# Substitutions in a minibinder against an ABC-type transport auxiliary lipoprotein

The target is an ABC-type transport auxiliary lipoprotein component domain-containing protein from Rhodospirillales.

Target sequence: MSFHGRQVVAIALAAFSLSACKTLSNPSTDHNTVTVERIDPNSKITNARTKRVKVSKISISVPSEGKRLAALGLRRTTYYQGSNLGSHDYRNIYKLGKGLPAVVQNTLEYVFDIDAASENTLDVSLDLTVAGSLQSNWWCKFWDVKVSTTMTMDVSAPGHPAERKVYDAKADDTYCTSLTMFPSGPAVAAQITKSLQLIVEQIIDSRSGASSDKGS

Starting minibinder sequence: MFFILMKIVDIFKEMYQVFLDLGDEKSALKLDDLYYEIKDEMLTNGDEKKIKKLMKKVKKLVDKAKDKKLDKLYKKLEKQVNKYFKKINQ

Computed backbone of the complex, before any changes:
Amino acid sequence: MSFHGRQVVAIALAAFSLSACKTLSNPSTDHNTVTVERIDPNSKITNARTKRVKVSKISISVPSEGKRLAALGLRRTTYYQGSNLGSHDYRNIYKLGKGLPAVVQNTLEYVFDIDAASENTLDVSLDLTVAGSLQSNWWCKFWDVKVSTTMTMDVSAPGHPAERKVYDAKADDTYCTSLTMFPSGPAVAAQITKSLQLIVEQIIDSRSGASSDKGS
Amino acid sequence: MFFILMKIVDIFKEMYQVFLDLGDEKSALKLDDLYYEIKDEMLTNGDEKKIKKLMKKVKKLVDKAKDKKLDKLYKKLEKQVNKYFKKINQ
């Protein structure tokens, strides 16, 4: 092995580790805590605020702080010599942090307006599933982190049966990490936030009436 | 040094999975916490006394499980930790 080859590899590893790692771990206490942050609305979502649907109340049923999230299929790989890929059940590694109900409330208020005069009430529940796979090459371990989020919305009005809408979103990203057993809690939380943004976009799209809307 | 640490995390991942296969979620979660304490110390001070104390806690979990695969994994882990100490003392 020449000095040229080793120097290039070492420089690439250092640069790649510093620039490609989105969430170099916080080295201490919150590595598996999933504290979901508010969405960062795009122009589509911001513009939807002027067309919010009025409801008198939003009731939110989400997993509570401290609840462990299931992980569906984290895979183990080996370094450098290819992968011995297998499915491993790393269930219950992630613990939900504070504030998920408030984040969901904030998210829904982009598309719903609270108006005590409205006859409609909204009940929302959320299901979260985390999956991931690990691949490695000679310079980094890459986690593919997937979150599947299902939002069930029941709209009720006096004298009418509840109308149910279900929105499914999948969010994923690839994280470079070298010394993490699993994707970090913040990395998982980021995908939950992204999935909530996708759900809001689906709600907005459903209101556009697709092909049957006269104003489309 | 980097590859020693990467081997250490891989051994912890395998040990974690064995504890889950045994139905011992509590030990698996304790093992995960111990990994990060050991990693943090290895990346900062490298205090041999503190790392060995943490390794004794890992050994306690492994011995309590009375599982041959965990015993083998612990021996592999101890070998890598000793390589780490040799590297930082050069």

Every structure here is modelled and every verdict on binding is predicted from those models, with nothing measured.

## p.Asp32Gln

The starting design serves as the current lead. Its Asp32, on helix 2, hydrogen-bonds to target His31 and Asn32 and rests against target Ile93 and Met181. With glutamine here, the variant ranks far lower and has no reliable pose. In this binding arrangement, the short, charged aspartate probably fits its polar partners better than a longer, neutral amide.

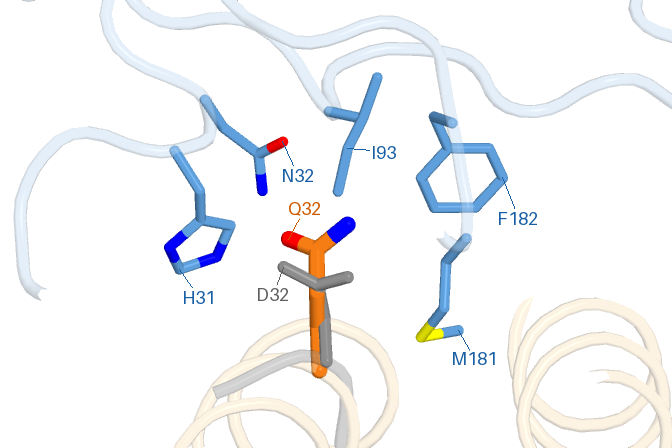
p.Asp32Gln overlaid on the lead's pose, with the old side chain in gray, the new one in orange, and target His31, Asn32, Ile93 and Met181 in blue. Throughout, dashed lines are the polar contacts of just the one model drawn; the text follows the consensus of the predictions, so the two can differ.

## p.Leu5Ile

Binder Leu5, on helix 1, touches target Leu179 and is exchanged for its isomer isoleucine. The substitution is predicted to be tolerated, ranking about level, and is not carried forward. Ile5 still meets target Leu179, while binder Met6 gains contact with target Ser178 and binder Leu43 loses target Leu179. Either branched hydrocarbon seems adequate here.

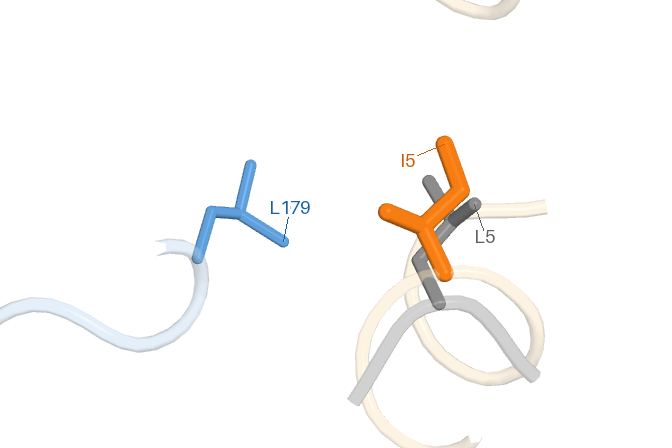
p.Leu5Ile beside target Leu179.

## p.Asp40Glu

This substitution adds a methylene to binder Asp40, a helix 2 residue with no persistent target contact. Predicted affinity is lower, and the binder's placement becomes uncertain. The contacts do not explain why.

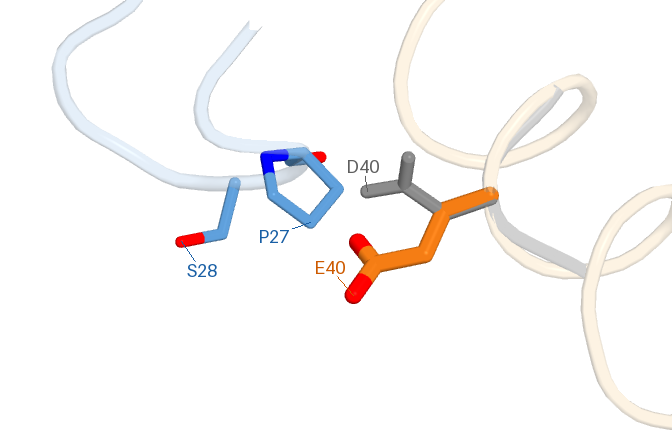
p.Asp40Glu overlaid on the lead's pose, near target Pro27 and Ser28.

## p.Lys39Ala

Alanine replaces binder Lys39, which lies against target Leu179 from helix 2. The variant ranks lower, with no dependable bound structure. Lysine carries a long hydrocarbon stem beneath its charge, and alanine is probably too short to cover the target leucine in the same way.

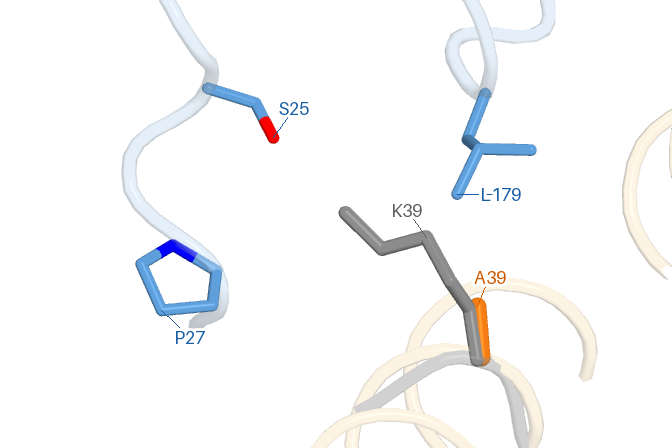
p.Lys39Ala superimposed on the lead's pose, with target Ser25, Pro27 and Leu179.

## p.Tyr35Arg

Binder Tyr35, on helix 2, hydrogen-bonds to the backbone of target Leu179 and contacts both that residue and target Met181. Changing it to arginine is predicted to be severely damaging, and no convincing pose emerges. Arginine can donate hydrogen bonds, but its flexible, charged side chain is likely a poor substitute for a ring against these nonpolar residues.

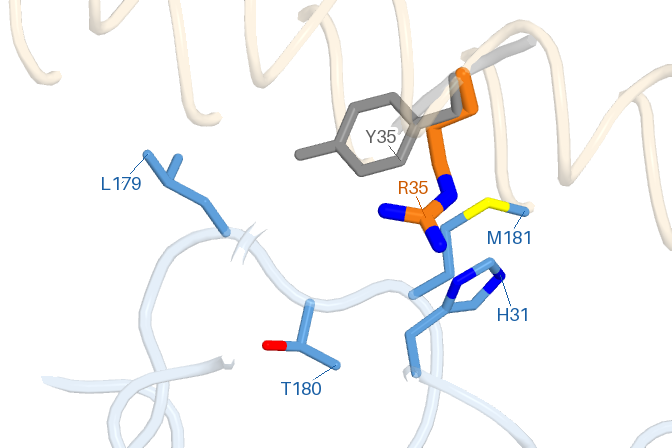
p.Tyr35Arg overlaid on the lead's pose, with target Leu179, Thr180 and Met181.

## p.Asp32Tyr

Tyrosine takes the place of binder Asp32, the hydrogen-bond partner of target His31 and Asn32. This is predicted to diminish binding, and the pose is too uncertain to assign new contacts. The bulky ring probably cannot reproduce aspartate's close polar interactions.

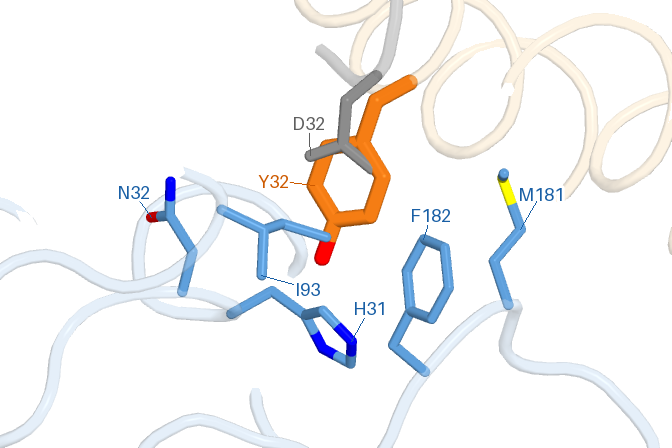
p.Asp32Tyr among target His31, Asn32, Ile93 and Met181.

## p.Asp10Val

Binder Asp10, on helix 1, has no stable target partner in the current lead and here becomes valine. The variant ranks lower and cannot be placed with confidence. No lost contact accounts for this, though valine favors helices only weakly and removes a negative charge in the vicinity of target Arg76 and Lys141.

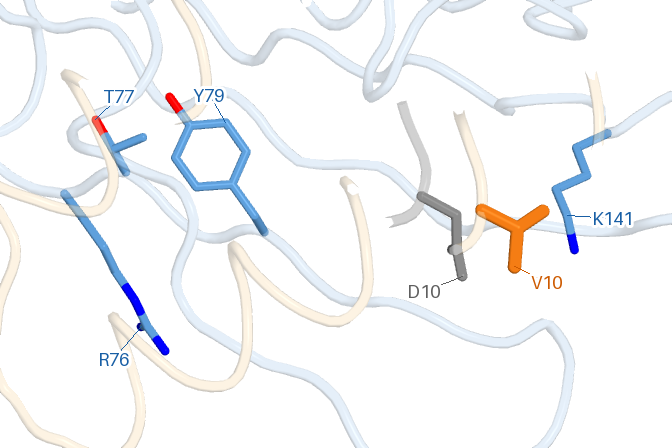
p.Asp10Val near target Arg76, Thr77, Tyr79 and Lys141.

## p.Asp10Trp

The same unpartnered binder Asp10 is changed to tryptophan. Predicted affinity is lower, with no well-defined pose. Since a small and a large hydrophobic residue both fall behind, loss of the carboxylate is a more plausible cause than size.

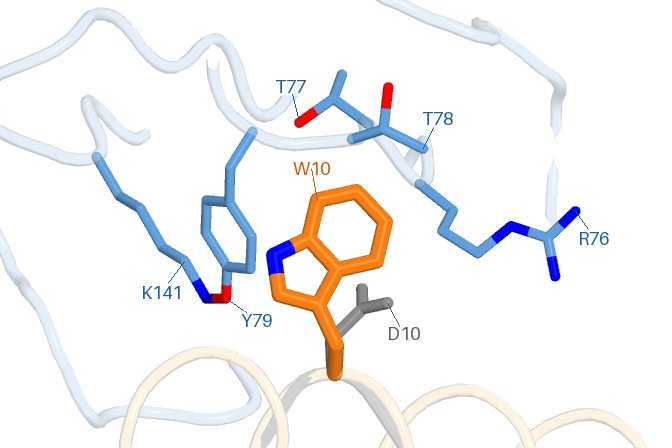
p.Asp10Trp superimposed on the lead's pose, near target Arg76, Tyr79 and Lys141.

## p.Phe3Lys

Lysine replaces binder Phe3, which only grazes target Tyr80 from the start of helix 1. The substitution is predicted to be damaging and leaves the binding mode unresolved. So marginal a contact offers little explanation for the result.

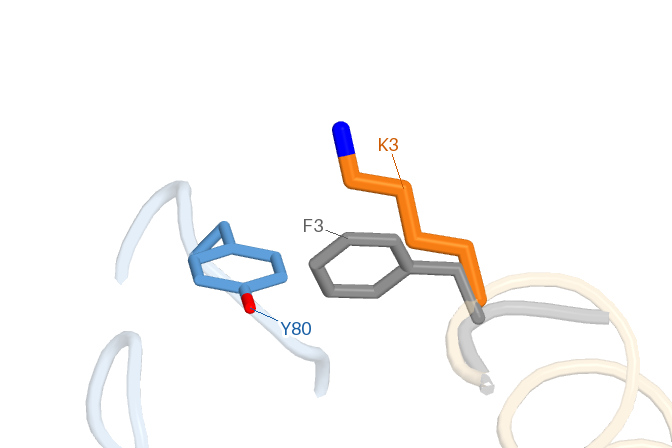
p.Phe3Lys overlaid on the lead's pose, beside target Tyr80.

## p.Val9Pro

Binder Val9 sits within helix 1, against target Leu179 and Met181. The proline variant ranks far lower and lacks a trustworthy pose. Proline has no backbone amide hydrogen to offer a helix, so it probably distorts this one just where it meets the target's hydrophobic loop.

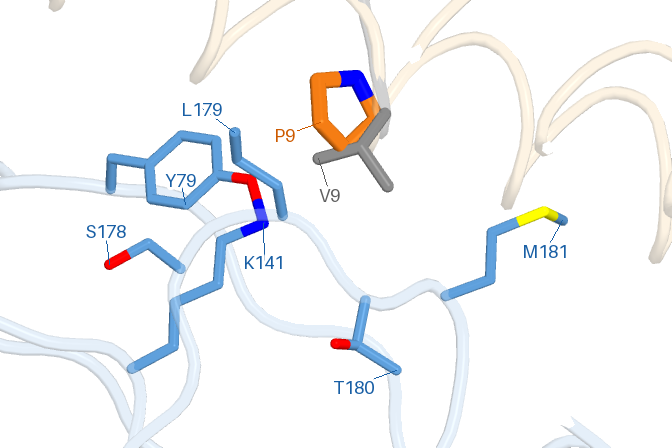
p.Val9Pro superimposed on the lead's pose, with target Lys141, Leu179 and Met181.

## p.Tyr36Ala

Binder Tyr36, on helix 2, leans on target His31 and Thr180 and hydrogen-bonds to the backbone of target Met181. Trimming it to alanine is predicted to diminish binding sharply, and the model settles on no clear complex. The likely cause is the combined loss of the ring's packing surface and its hydroxyl.

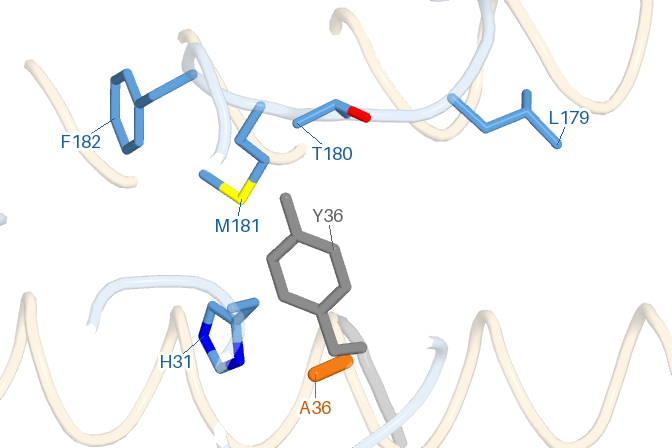
p.Tyr36Ala overlaid on the lead's pose, with target His31, Thr180 and Met181.

## p.Lys13Met

Binder Lys13, on helix 1, touches target Met181 and lies close to the like charge of target Lys141. With methionine here, the modelled interface improves greatly, and this variant becomes the current lead.

Met13 nestles against target Tyr90, Met181 and Phe182, and the binder shifts. Binder Phe2 reaches target Trp139, binder Met6 reaches target Leu179, and binder Tyr16 trades its packing with target Tyr90 and Ile93 for a hydrogen bond to target Asn92. Binder Phe12 loses touch with target Met181. Methionine probably helps in two ways, removing charge repulsion and offering a similarly long, flexible but nonpolar chain to a largely hydrophobic patch.

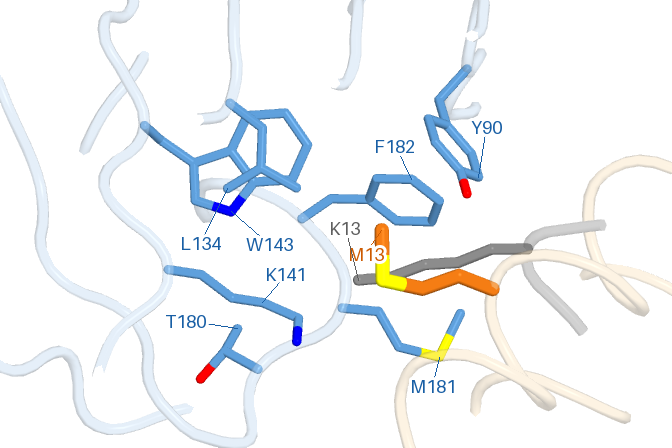
p.Lys13Met among target Tyr90, Lys141, Trp143, Met181 and Phe182.

## p.Gln17Phe

In the current lead, which now carries Met13, binder Gln17 on helix 1 contacts target Tyr90 and Arg91 and hydrogen-bonds to the latter's backbone. Substituting phenylalanine gives a variant that ranks lower.

The ring meets target His88, Tyr90 and Phe182 in a shifted pose, and binder Asp21 and Glu25 gain hydrogen bonds to target His88 and Asn92, respectively. However, binder Met13 parts from target Tyr90, and binder Tyr16 from target Asn92. Phenylalanine's side chain cannot bond to the target backbone, and the new contacts apparently do not repay the losses.

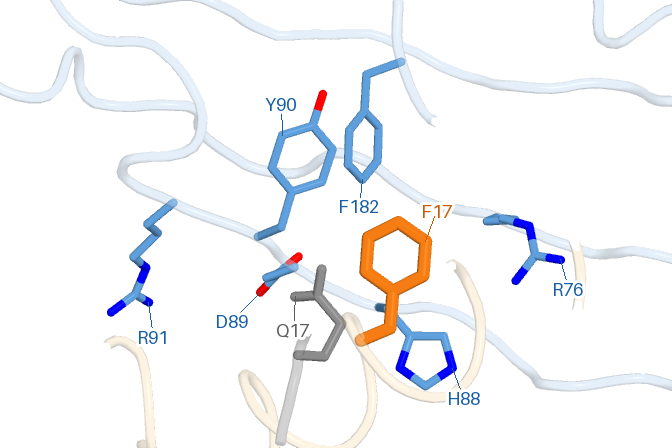
p.Gln17Phe with target His88, Tyr90, Arg91 and Phe182.

## p.Leu43Ala

Binder Leu43, on helix 2, touches target Leu179 and is shortened to alanine. Predicted affinity is far lower, and no reliable pose remains. Leu43 probably completes a hydrophobic enclosure around the target leucine that a methyl group would leave open.

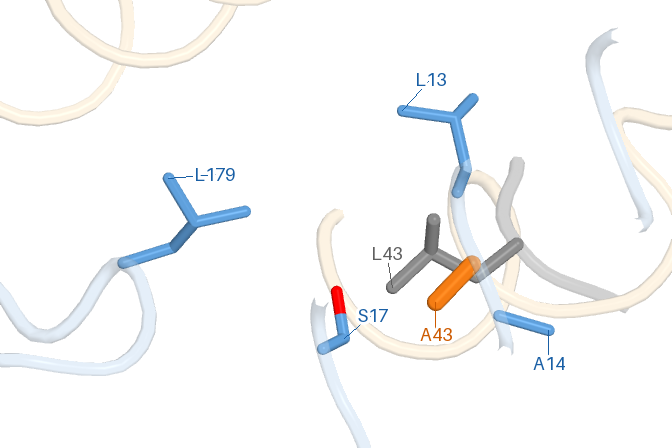
p.Leu43Ala with target Leu13, Ala14, Ser17 and Leu179.

## p.Gln17Trp

Tryptophan replaces binder Gln17, which lies along target Tyr90 and bonds to the backbone of target Arg91. The modelled interface deteriorates. As the binder moves, Trp17 contacts target Arg76, His88 and Phe182. Binder Met13 loses target Tyr90, and binder Tyr16 loses its packing with target Asn92 and its hydrogen bond to the backbone of target Ile93. Both aromatic substitutions at position 17 seem to find new packing at the expense of a backbone bond and their neighbors' contacts.

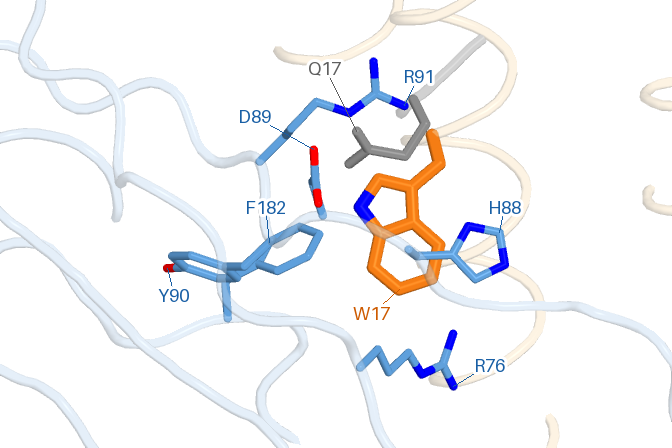
p.Gln17Trp with target Arg76, His88, Tyr90, Arg91 and Phe182.

## p.Asp32Gln on the Met13 background

In the current lead, binder Asp32 hydrogen-bonds to target His31 and Asn32 but no longer rests on target Ile93 or Met181. Glutamine here is predicted to boost binding, and the variant becomes the current lead.

Gln32 keeps the bond to target Asn32, gives up the one to target His31 and touches target Met181. Binder Phe12 regains target Met181, and binder Glu14 gains a hydrogen bond to target Tyr90. The same substitution ranks far lower in the starting design, and only residue 13 differs between the two backgrounds. The pose adopted with Met13 plausibly gives the longer side chain room to be useful.

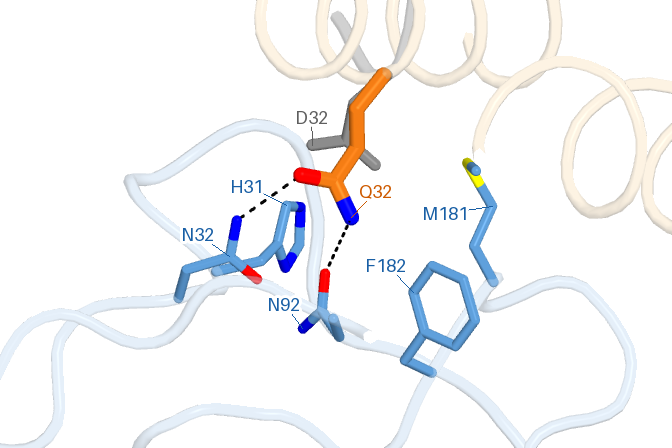
p.Asp32Gln among target His31, Asn32, Asn92 and Met181.

## p.Gln32Asn

Binder Gln32, which bonds to target Asn32 and touches target Met181, is shortened by one methylene to asparagine. The variant ranks lower. The new amide still bonds to target Asn32 but misses target Met181, and the pose shifts. Binder Glu14 loses its hydrogen bond to target Tyr90, and binder Asp21 its salt bridge to target Arg91. With the amide group unchanged, reach is the likely difference.

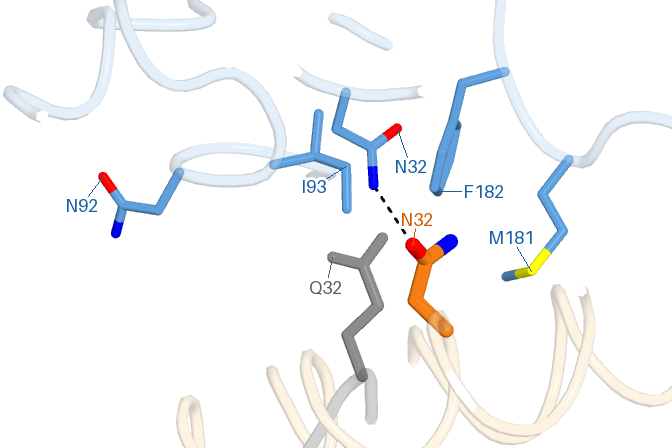
p.Gln32Asn with target Asn32, Asn92, Ile93 and Met181.

## p.Glu14Leu

Leucine replaces binder Glu14, a helix 1 residue that lies against target Tyr90 and hydrogen-bonds to it. Predicted affinity is essentially unchanged, and the current lead keeps Glu14. Leu14 contacts target His88 and Tyr90, while binder Asp10 loses a salt bridge to target Arg76. Added nonpolar contact may roughly offset the lost polar interactions.

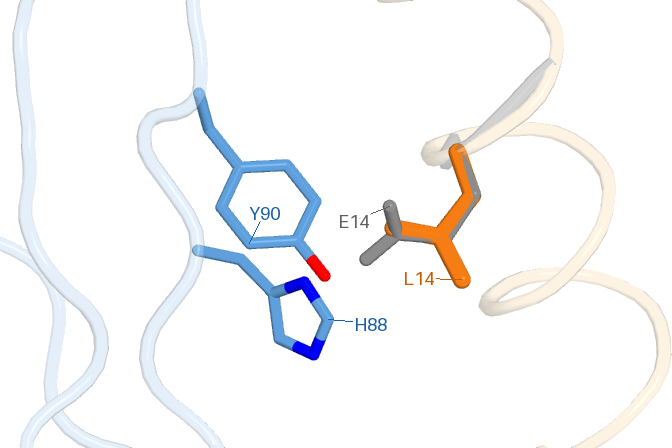
p.Glu14Leu beside target His88 and Tyr90, with the lead overlaid on the variant's pose.

## The resulting design

The best design overall carries p.Lys13Met and p.Asp32Gln. It ranks far higher than the starting design, and its interface is modelled with confidence.

Final sequence: MFFILMKIVDIFMEMYQVFLDLGDEKSALKLQDLYYEIKDEMLTNGDEKKIKKLMKKVKKLVDKAKDKKLDKLYKKLEKQVNKYFKKINQ

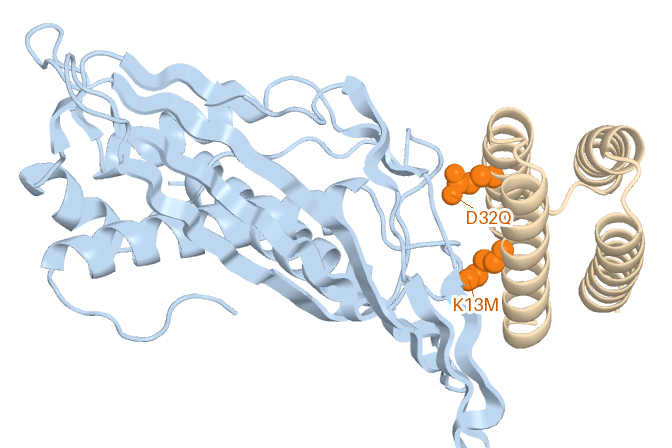
The final complex, with the target in pale blue, the binder in pale orange and the side chains changed from the start as orange spheres.

## What this target wants from a binder

The predictions favor a hydrophobic cradle for target Leu179 and Met181, built from binder Leu5, Met6, Val9, Phe12 and Met13 on helix 1 and Tyr35, Lys39 and Leu43 on helix 2. Binder position 13 gives the largest gain: methionine avoids a positive charge beside target Lys141 and, in the final model, contacts target Tyr90, Trp143, Met181 and Phe182.

Around this core, they favor well-placed polar groups. Binder Tyr35, Tyr36 and Gln17 all hydrogen-bond to the target backbone, and every replacement tried for them ranks lower. Binder Asp10 ends up in salt bridges with target Arg76 and Lys141. Binder Asp21 and Glu25 pair with target Arg91 and Arg68, respectively, though no variant tests them. Among the residues tried, binder position 32 prefers aspartate alongside Lys13 but glutamine alongside Met13, so a rejected substitution can merit another look after the pose moves.

In the binder, isoleucine at 5 and leucine at 14 are predicted to be tolerated. The predictions disfavor alanine at 36, 39 or 43, proline at 9, arginine at 35, hydrophobic residues at 10 and aromatic rings at 17 or 32, as well as, for unclear reasons, lysine at 3 and glutamate at 40.